# Antibody Fv substitutions against a HicA family toxin

The target was a bacterial addiction module toxin of the HicA family: MTQLPLLSGREIIKTLARAGYYEVRQRGSHIRLRHKTRRPVTVPNYPTVSRGLLSKILRETEITVAEFADLL

The starting Fv, numbered sequentially along each chain: VH: QVQLVQSGAEVKKPGASVKVSCKASGYNFSNSVINWMRQAPGQGLEWMGWINSQDSSATYADKFQGRVTFTLDTSISTAYMELSRLRSDDTAVYYCARLFTPGGAYAFDYWGQGTLVTVSS VL: DVVMTQSPLSLPVTLGQPASISCRSSQSLVYKNLPTRLHWYLQKPGQSPQLLIYLVSNRFSGVPDRFSGSGSGTDFTLKISRVEAEDVGVYYCMQAMFLPPTFGQGTKLEIK

Predicted starting complex, target first:
Amino acid sequence: MTQLPLLSGREIIKTLARAGYYEVRQRGSHIRLRHKTRRPVTVPNYPTVSRGLLSKILRETEITVAEFADLL
Amino acid sequence: QVQLVQSGAEVKKPGASVKVSCKASGYNFSNSVINWMRQAPGQGLEWMGWINSQDSSATYADKFQGRVTFTLDTSISTAYMELSRLRSDDTAVYYCARLFTPGGAYAFDYWGQGTLVTVSS
Amino acid sequence: DVVMTQSPLSLPVTLGQPASISCRSSQSLVYKNLPTRLHWYLQKPGQSPQLLIYLVSNRFSGVPDRFSGSGSGTDFTLKISRVEAEDVGVYYCMQAMFLPPTFGQGTKLEIK
Repeated sequence: MTQLPLLSGREIIKTLARAGYYEVRQRGSHIRLRHKTRRPVTVPNYPTVSRGLLSKILRETEITVAEFADLL
Repeated sequence: QVQLVQSGAEVKKPGASVKVSCKASGYNFSNSVINWMRQAPGQGLEWMGWINSQDSSATYADKFQGRVTFTLDTSISTAYMELSRLRSDDTAVYYCARLFTPGGAYAFDYWGQGTLVTVSS
Repeated sequence: DVVMTQSPLSLPVTLGQPASISCRSSQSLVYKNLPTRLHWYLQKPGQSPQLLIYLVSNRFSGVPDRFSGSGSGTDFTLKISRVEAEDVGVYYCMQAMFLPPTFGQGTKLEIK
């Protein structure tokens, strides 16, 4: 069973960038990301991102936990 | 100067609840994370969970899920930990600590002075 | 949960002599491009823990340079080059790579 480590919003954004996401705007701590073919997503640039919020981000981007882990 | 000041010692009977406060000063409380740890007498340290002051979201260690609740009052820069259905093996010193994230560390740089909670019949 | 195992659990040291504390994790703390989140704390008698070393080898602000950390993977070491009286207390390693963060059982350093 794949176990993801503790991740900050910045670490998640970097990882999504390796999947082809790019930042299009920032409002406060929230960063909006787009992709050529995948759904856009918003990532809060928090020191820690909860497990539930990360799961929501992965669901919105349609990236599996295993795929995300391989990009870290 | 960063400082975390906790509420005073408590004595409780089994089955009761306790609420420990942690007042922060010397830094931006609303952009931080407060961790809670405990240390039973003569024992090591155990992480109980954390609360993110930006959105009040909490993560609890599985052992405490369902018995512990973390809350905040950002207007007075204070975090709270409430532990319910106390039993004698909950006797411990409870600590709050700030999350230190430079370099991606996730360490605990500043700790409160500790709050002794004694659970006895 | 990641189990952190320290040795020795009791460390009597002659003042002015070196000391070395080992910490081993039950699984590797290397994860892709992330830093290794292995930290050391000192709890002096009657006090709260204080951060000494973060990310294996970085001294926290105000920590004397006689303290150093090293290691990788599953094996980590804290060294004190010359033990002083104020170094007495219990030393804990902690991993924060995976939830929950977990501490070693502690190493009590005493002057003999």

All structures and binding outcomes here are predictions, with no experimental measurements behind them.

## CDR-H2 and the contacts around target L6

The first trial put heavy-chain Q54G into the starting design, which served as the reference (the best design so far). The glutamine had rested against target Y46. The predicted interface was about as good as the reference's. Glycine made no lasting contact, so that packing seemed dispensable, but the reference stayed unchanged.

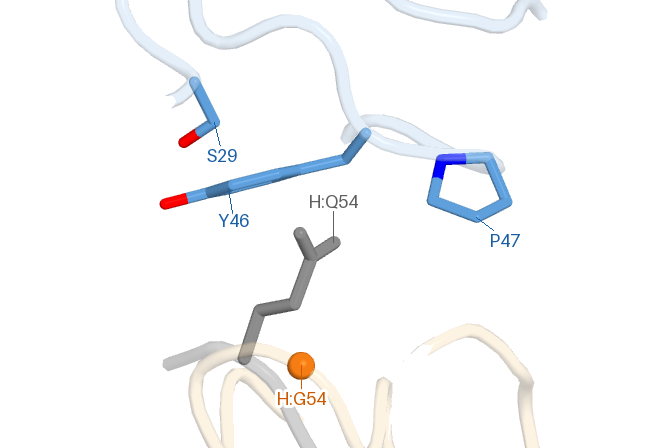
Heavy-chain Q54G, with the old residue in gray, the new in orange, and target S29, Y46 and P47 in blue. In every panel, a dashed line is a polar contact in that particular model; only those that persist from model to model count as bonds in the text.

Light-chain A96I replaced an alanine that only grazed target L6. Introduced into the reference, it produced no net change in predicted binding. Isoleucine packed against target L6 while light-chain R37 stopped doing so, perhaps an even trade.

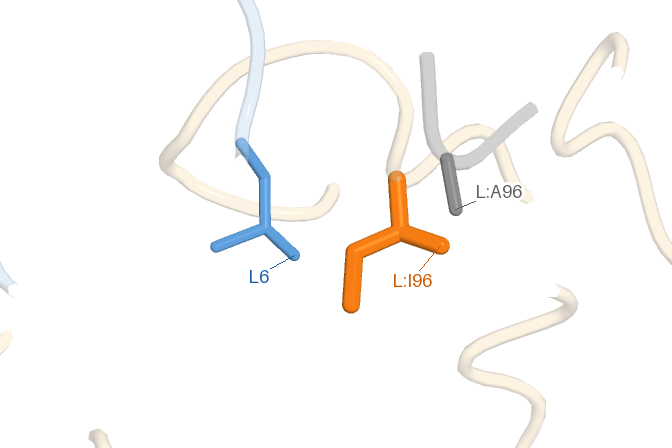
Light-chain A96I beside target L6.

Heavy-chain Y106S came with light-chain F98V. The tyrosine had contacted target L6 and T48 and hydrogen-bonded to the backbone of L7, S8 and P47, while the phenylalanine had covered target Q3 and P5. Carrying both, the binder roughly matched the reference in modelled binding. Serine had no stable contact and valine only brushed the target, so the contacts did not explain this tolerance.

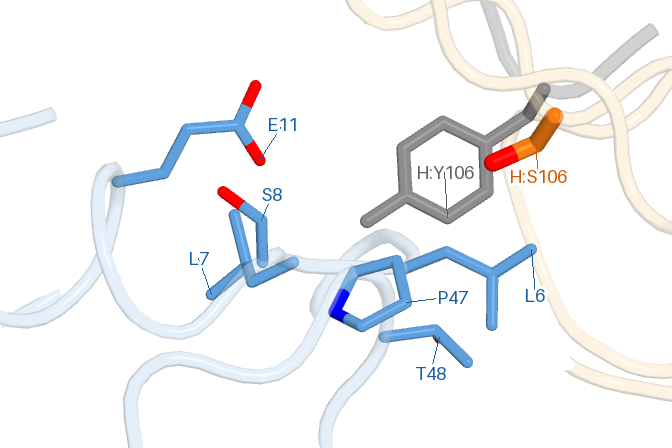
Heavy-chain Y106S with target L6, L7, S8, P47 and T48.

## CDR-L1, CDR-L3 and their heavy-chain neighbours

Light-chain N33W and L99N replaced an asparagine that touched target L72 and hydrogen-bonded to its backbone, and a leucine lying against target L6. The computed interface was likely on a par with the reference's. Tryptophan spread over target E11, K14, R18 and L72, and the new asparagine still met target L6. The wider packing may have offset the loss of the hydrogen bond and of a salt bridge between light-chain K32 and target D70.

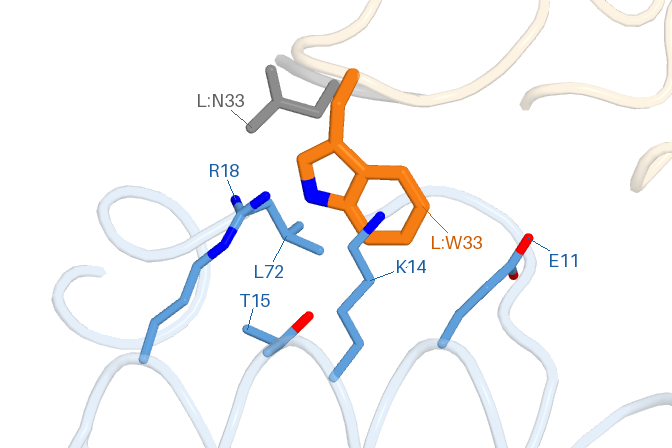
Light-chain N33W with target E11, K14, R18 and L72.

Heavy-chain G104L and light-chain F98L changed a glycine that skimmed target E11 and the ring over target Q3 and P5. Together they left predicted binding about where it was. The heavy-chain leucine leaned on target E11, and the light-chain leucine kept both of the ring's partners. A hydrocarbon beside a carboxylate probably offered little, and several CDR-L1 contacts were lost.

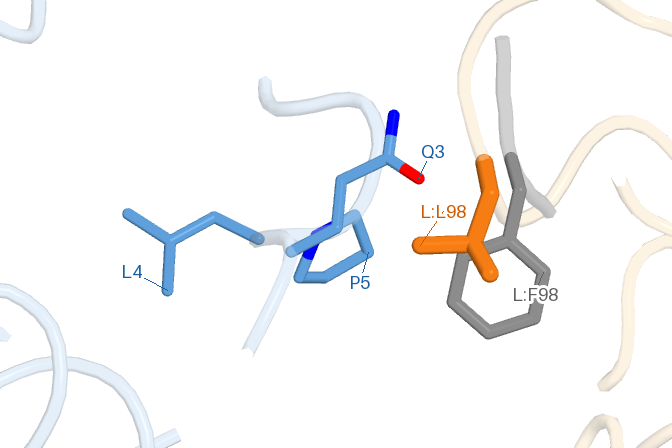
Light-chain F98L with target Q3, L4 and P5.

Heavy-chain Y106N and light-chain F98Y revisited the tyrosine spanning target L6 to S8, P47 and T48, and the phenylalanine on target Q3 and P5. With this pair, the binder was predicted to interact far more strongly, and it became the reference. Asparagine only grazed target P47 and T48, but heavy-chain L99 and T101 now reached P47. Light-chain Y98 lay on target L4 and P5, and light-chain Y31 also reached L4. Removing a bulky ring may have let CDR-H3 settle differently, although this trial could not separate the two substitutions.

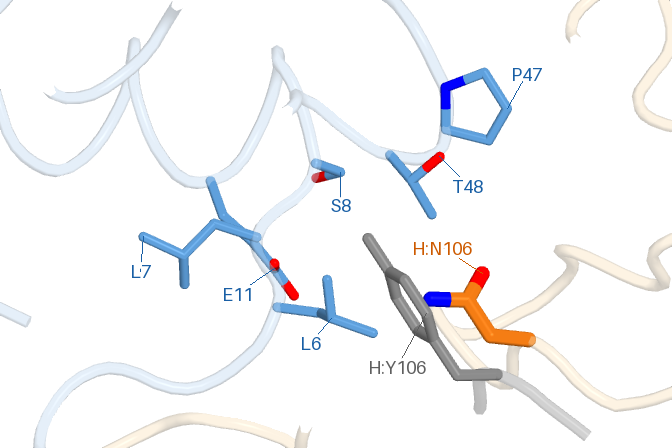
Heavy-chain Y106N with target L6, L7, S8, P47 and T48.

Heavy-chain Q54T and light-chain N33V altered the glutamine on target Y46 and the asparagine bonded to the backbone of target L72. The predicted interface was worse than the reference's. Threonine barely reached target S29, and valine held no steady contact. Since glycine had been tolerated at heavy-chain 54, and tryptophan at light-chain 33 had kept touching target L72, losing that L72 contact was a plausible cause.

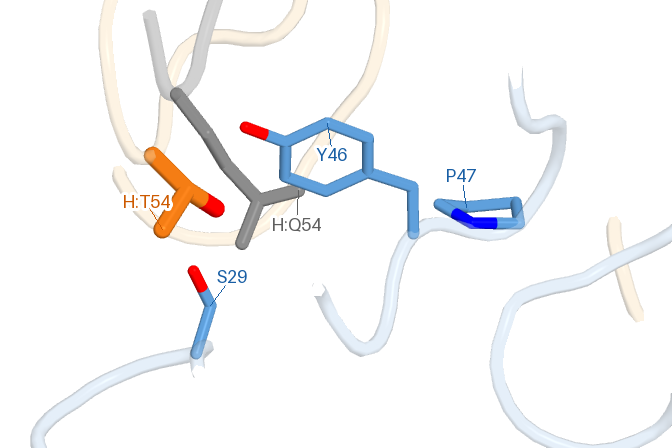
Heavy-chain Q54T with target S29, Y46 and P47.

## CDR-H3 between target S8 and T48

Heavy-chain L99F and G104D replaced a leucine on target P47 and a glycine without a regular partner. Introduced into the reference, they produced a gain in predicted binding and were carried forward. Phenylalanine met target T48, while aspartate hydrogen-bonded to target S8 and formed a salt bridge with R10. These polar bonds may have outweighed repulsion from nearby target E11, though the phenylalanine could also have contributed.

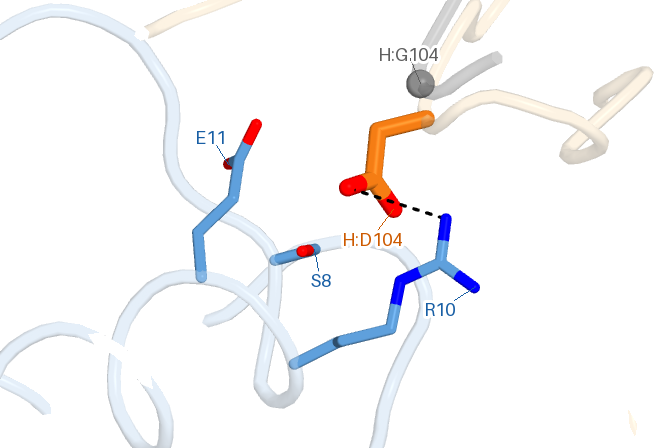
Heavy-chain G104D with target S8, R10 and E11.

Heavy-chain N106M changed an asparagine that by then only brushed target P47. Carrying it, the binder formed a stronger modelled interaction and became the reference. Methionine lay against target L6, L7, S8 and T48. Tyrosine had also made many contacts here, so the advantage probably lay in fit, with a flexible nonpolar chain filling the space without a rigid ring.

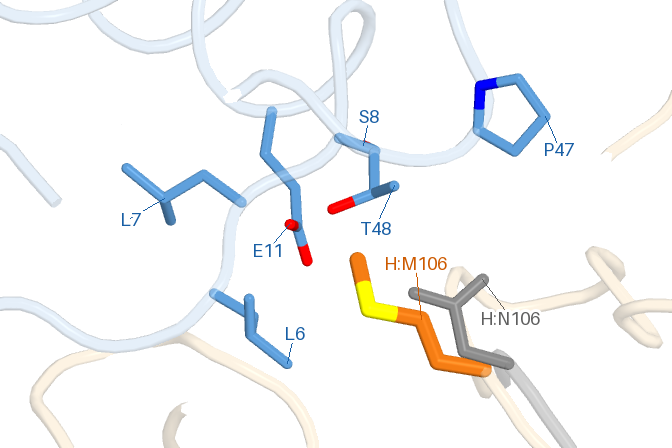
Heavy-chain N106M with target L6, L7, S8 and T48.

## The light chain along the target's N-terminal segment

Light-chain R37Q replaced an arginine that hydrogen-bonded to the backbone of target L6 and paired with target E11. The computed interface was far worse than the reference's. Glutamine kept neither interaction, and heavy-chain D104 lost its bond to target S8. The shorter, neutral side chain apparently lacked the reach and charge this site needed.

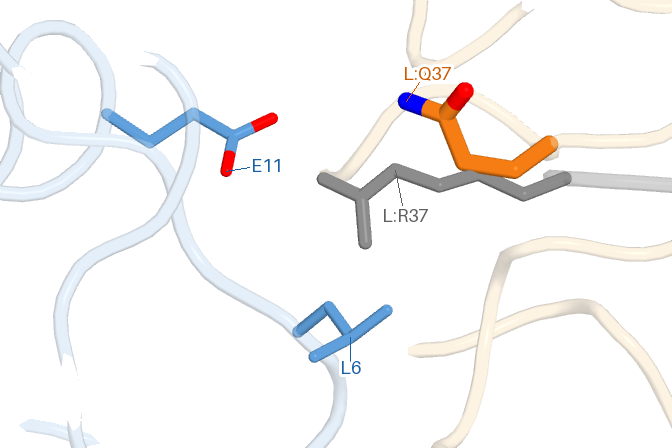
Light-chain R37Q with target L6 and E11.

Light-chain Y31R and L99Y exchanged a tyrosine on target P5 and L72 and the leucine on target L6. In the reference, they produced a loss in predicted binding. Arginine kept target L72 and bonded to the backbone of A69, but left P5. The new tyrosine touched target L6 and R51 and made a backbone hydrogen bond with L4. These additions may not have repaid the lost ring packing on the proline, or light-chain Y98's departure from target L4.

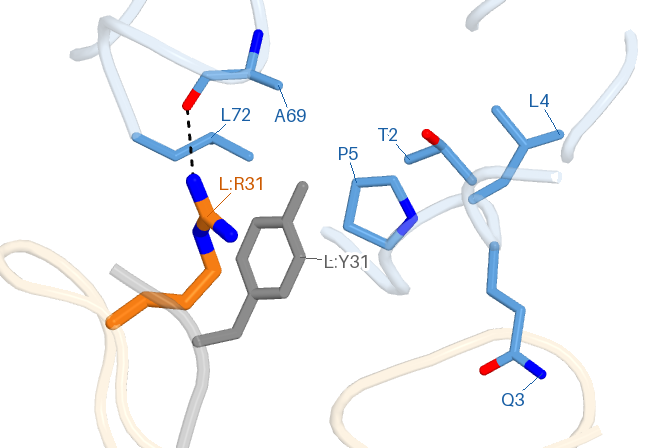
Light-chain Y31R with target P5, A69 and L72.

Light-chain Y98F took the hydroxyl off the ring lying on target L4 and P5. With it, the binder's expected interaction about matched that of the reference, which kept its tyrosine. Phenylalanine covered target Q3, L4 and P5, so the hydroxyl seemed unimportant. This hinted that heavy-chain Y106N had driven the earlier large gain, although the background had since changed.

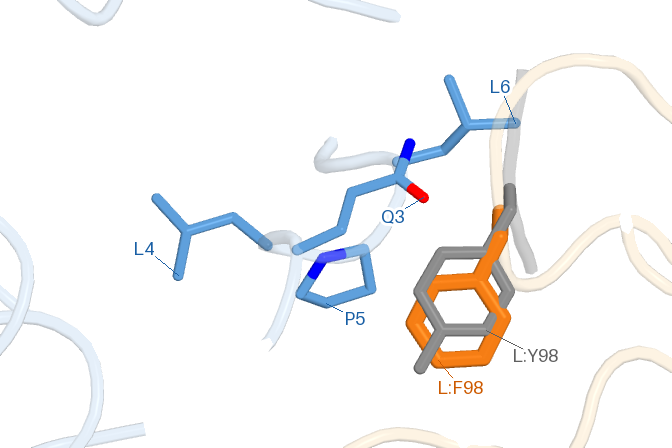
Light-chain Y98F with target Q3, L4 and P5.

## Contacts from both chains around target P5, E11 and T48

Heavy-chain D104G and light-chain R37Y replaced the aspartate bonded to target S8 and R10 and the arginine bonded to target L6 and E11. The predicted interface fell far below the reference's. Glycine made no lasting contact, and tyrosine merely skimmed target L6. Losing both salt bridges and their accompanying hydrogen bonds was the likely reason, but the aspartate's share was unclear because replacing the arginine alone had been so costly.

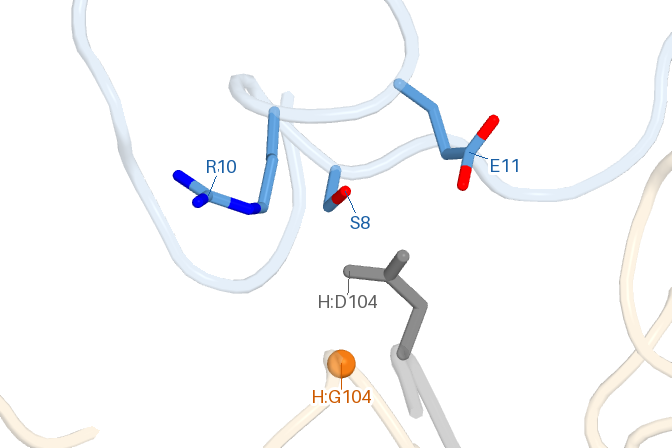
Heavy-chain D104G with target S8, R10 and E11.

Heavy-chain F99V and light-chain Y98T changed the rings on target T48 and on target L4 and P5, respectively. Introduced together, they weakened predicted binding relative to the reference. Valine contacted target P47 instead, and threonine only grazed target P5 and L6. Reduced packing may have been responsible, though smaller residues at light-chain 98 had been tolerated in earlier pairs.

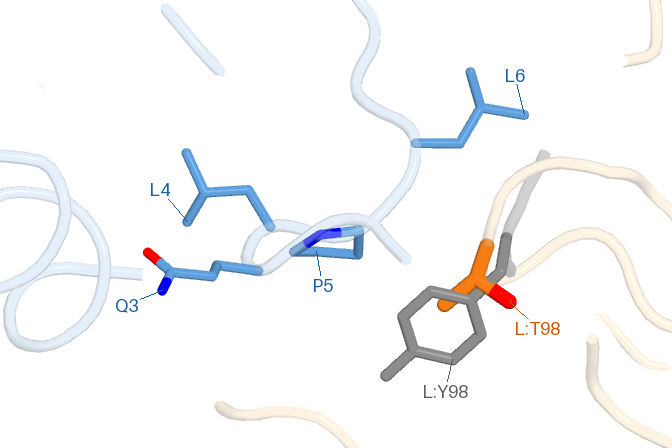
Light-chain Y98T with target L4, P5 and L6.

Heavy-chain M106T and light-chain M97L replaced two methionines, the first against target L6, L7, S8 and T48, the second sharing a backbone hydrogen bond with target L6. Carrying both, the binder was modelled to bind far more weakly than the reference. Threonine had no stable contact, whereas leucine kept the backbone bond and added target P5. That pointed toward lost packing at heavy-chain 106, without isolating it.

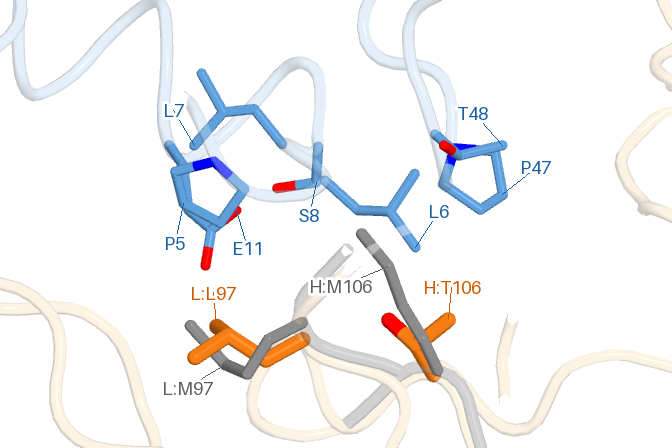
Heavy-chain M106T and light-chain M97L with target P5, L6, L7, S8 and T48.

Light-chain Y31F removed the hydroxyl from the ring on target P5 and L72. The predicted interface was about equal to the reference's, and tyrosine stayed. Phenylalanine kept both partners and added target A69, suggesting that the ring itself was the useful part.

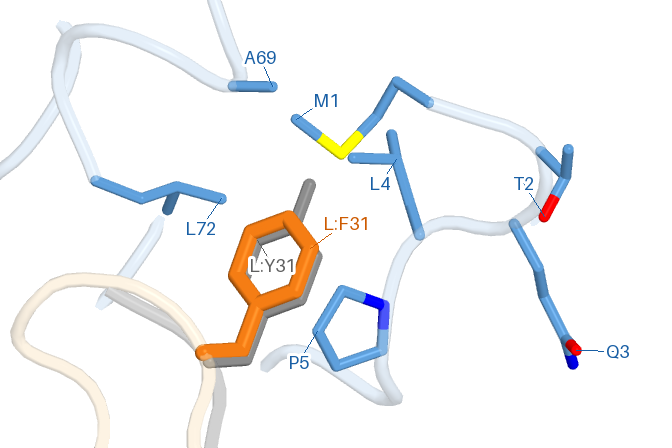
Light-chain Y31F with target P5, A69 and L72.

## The interface as a whole

The best design carried heavy-chain L99F, G104D and Y106M with light-chain F98Y, and was predicted to bind far better than the start, with a confidently modelled interface.

Its sequence: VH: QVQLVQSGAEVKKPGASVKVSCKASGYNFSNSVINWMRQAPGQGLEWMGWINSQDSSATYADKFQGRVTFTLDTSISTAYMELSRLRSDDTAVYYCARFFTPGDAMAFDYWGQGTLVTVSS VL: DVVMTQSPLSLPVTLGQPASISCRSSQSLVYKNLPTRLHWYLQKPGQSPQLLIYLVSNRFSGVPDRFSGSGSGTDFTLKISRVEAEDVGVYYCMQAMYLPPTFGQGTKLEIK

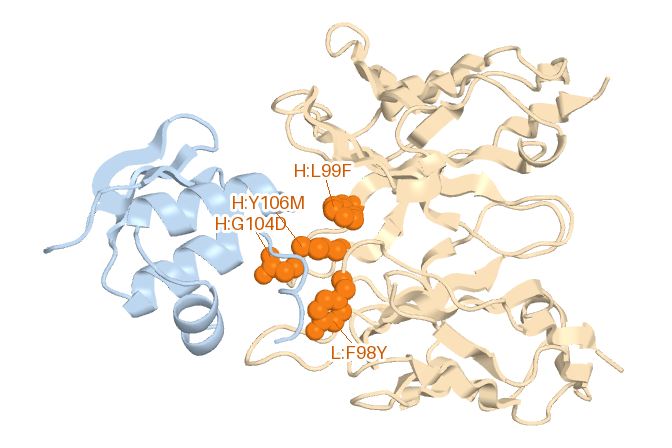
The final complex, with the target in pale blue, the binder in pale orange and the side chains differing from the start as orange spheres.

The predictions favored a binder gripping the target's L4 to E11 stretch along with P47 and T48. The clearest preferences were arginine at light-chain 37, bridging target E11 and the L6 backbone, and flexible, nonpolar methionine at heavy-chain 106. Paired substitutions gave less direct support for aspartate at heavy-chain 104 facing target S8 and R10, phenylalanine at heavy-chain 99 on target T48, and a light-chain 33 side chain that reached target L72. Either tyrosine or phenylalanine suited light-chain 31 and 98 around target P5.

The changes to avoid were neutral replacements for light-chain R37 and, less certainly, a short polar residue at heavy-chain 106 or the loss of those aromatic rings. Extra hydrophobic bulk at light-chain 96 or heavy-chain 104 brought no predicted benefit in the variants tried.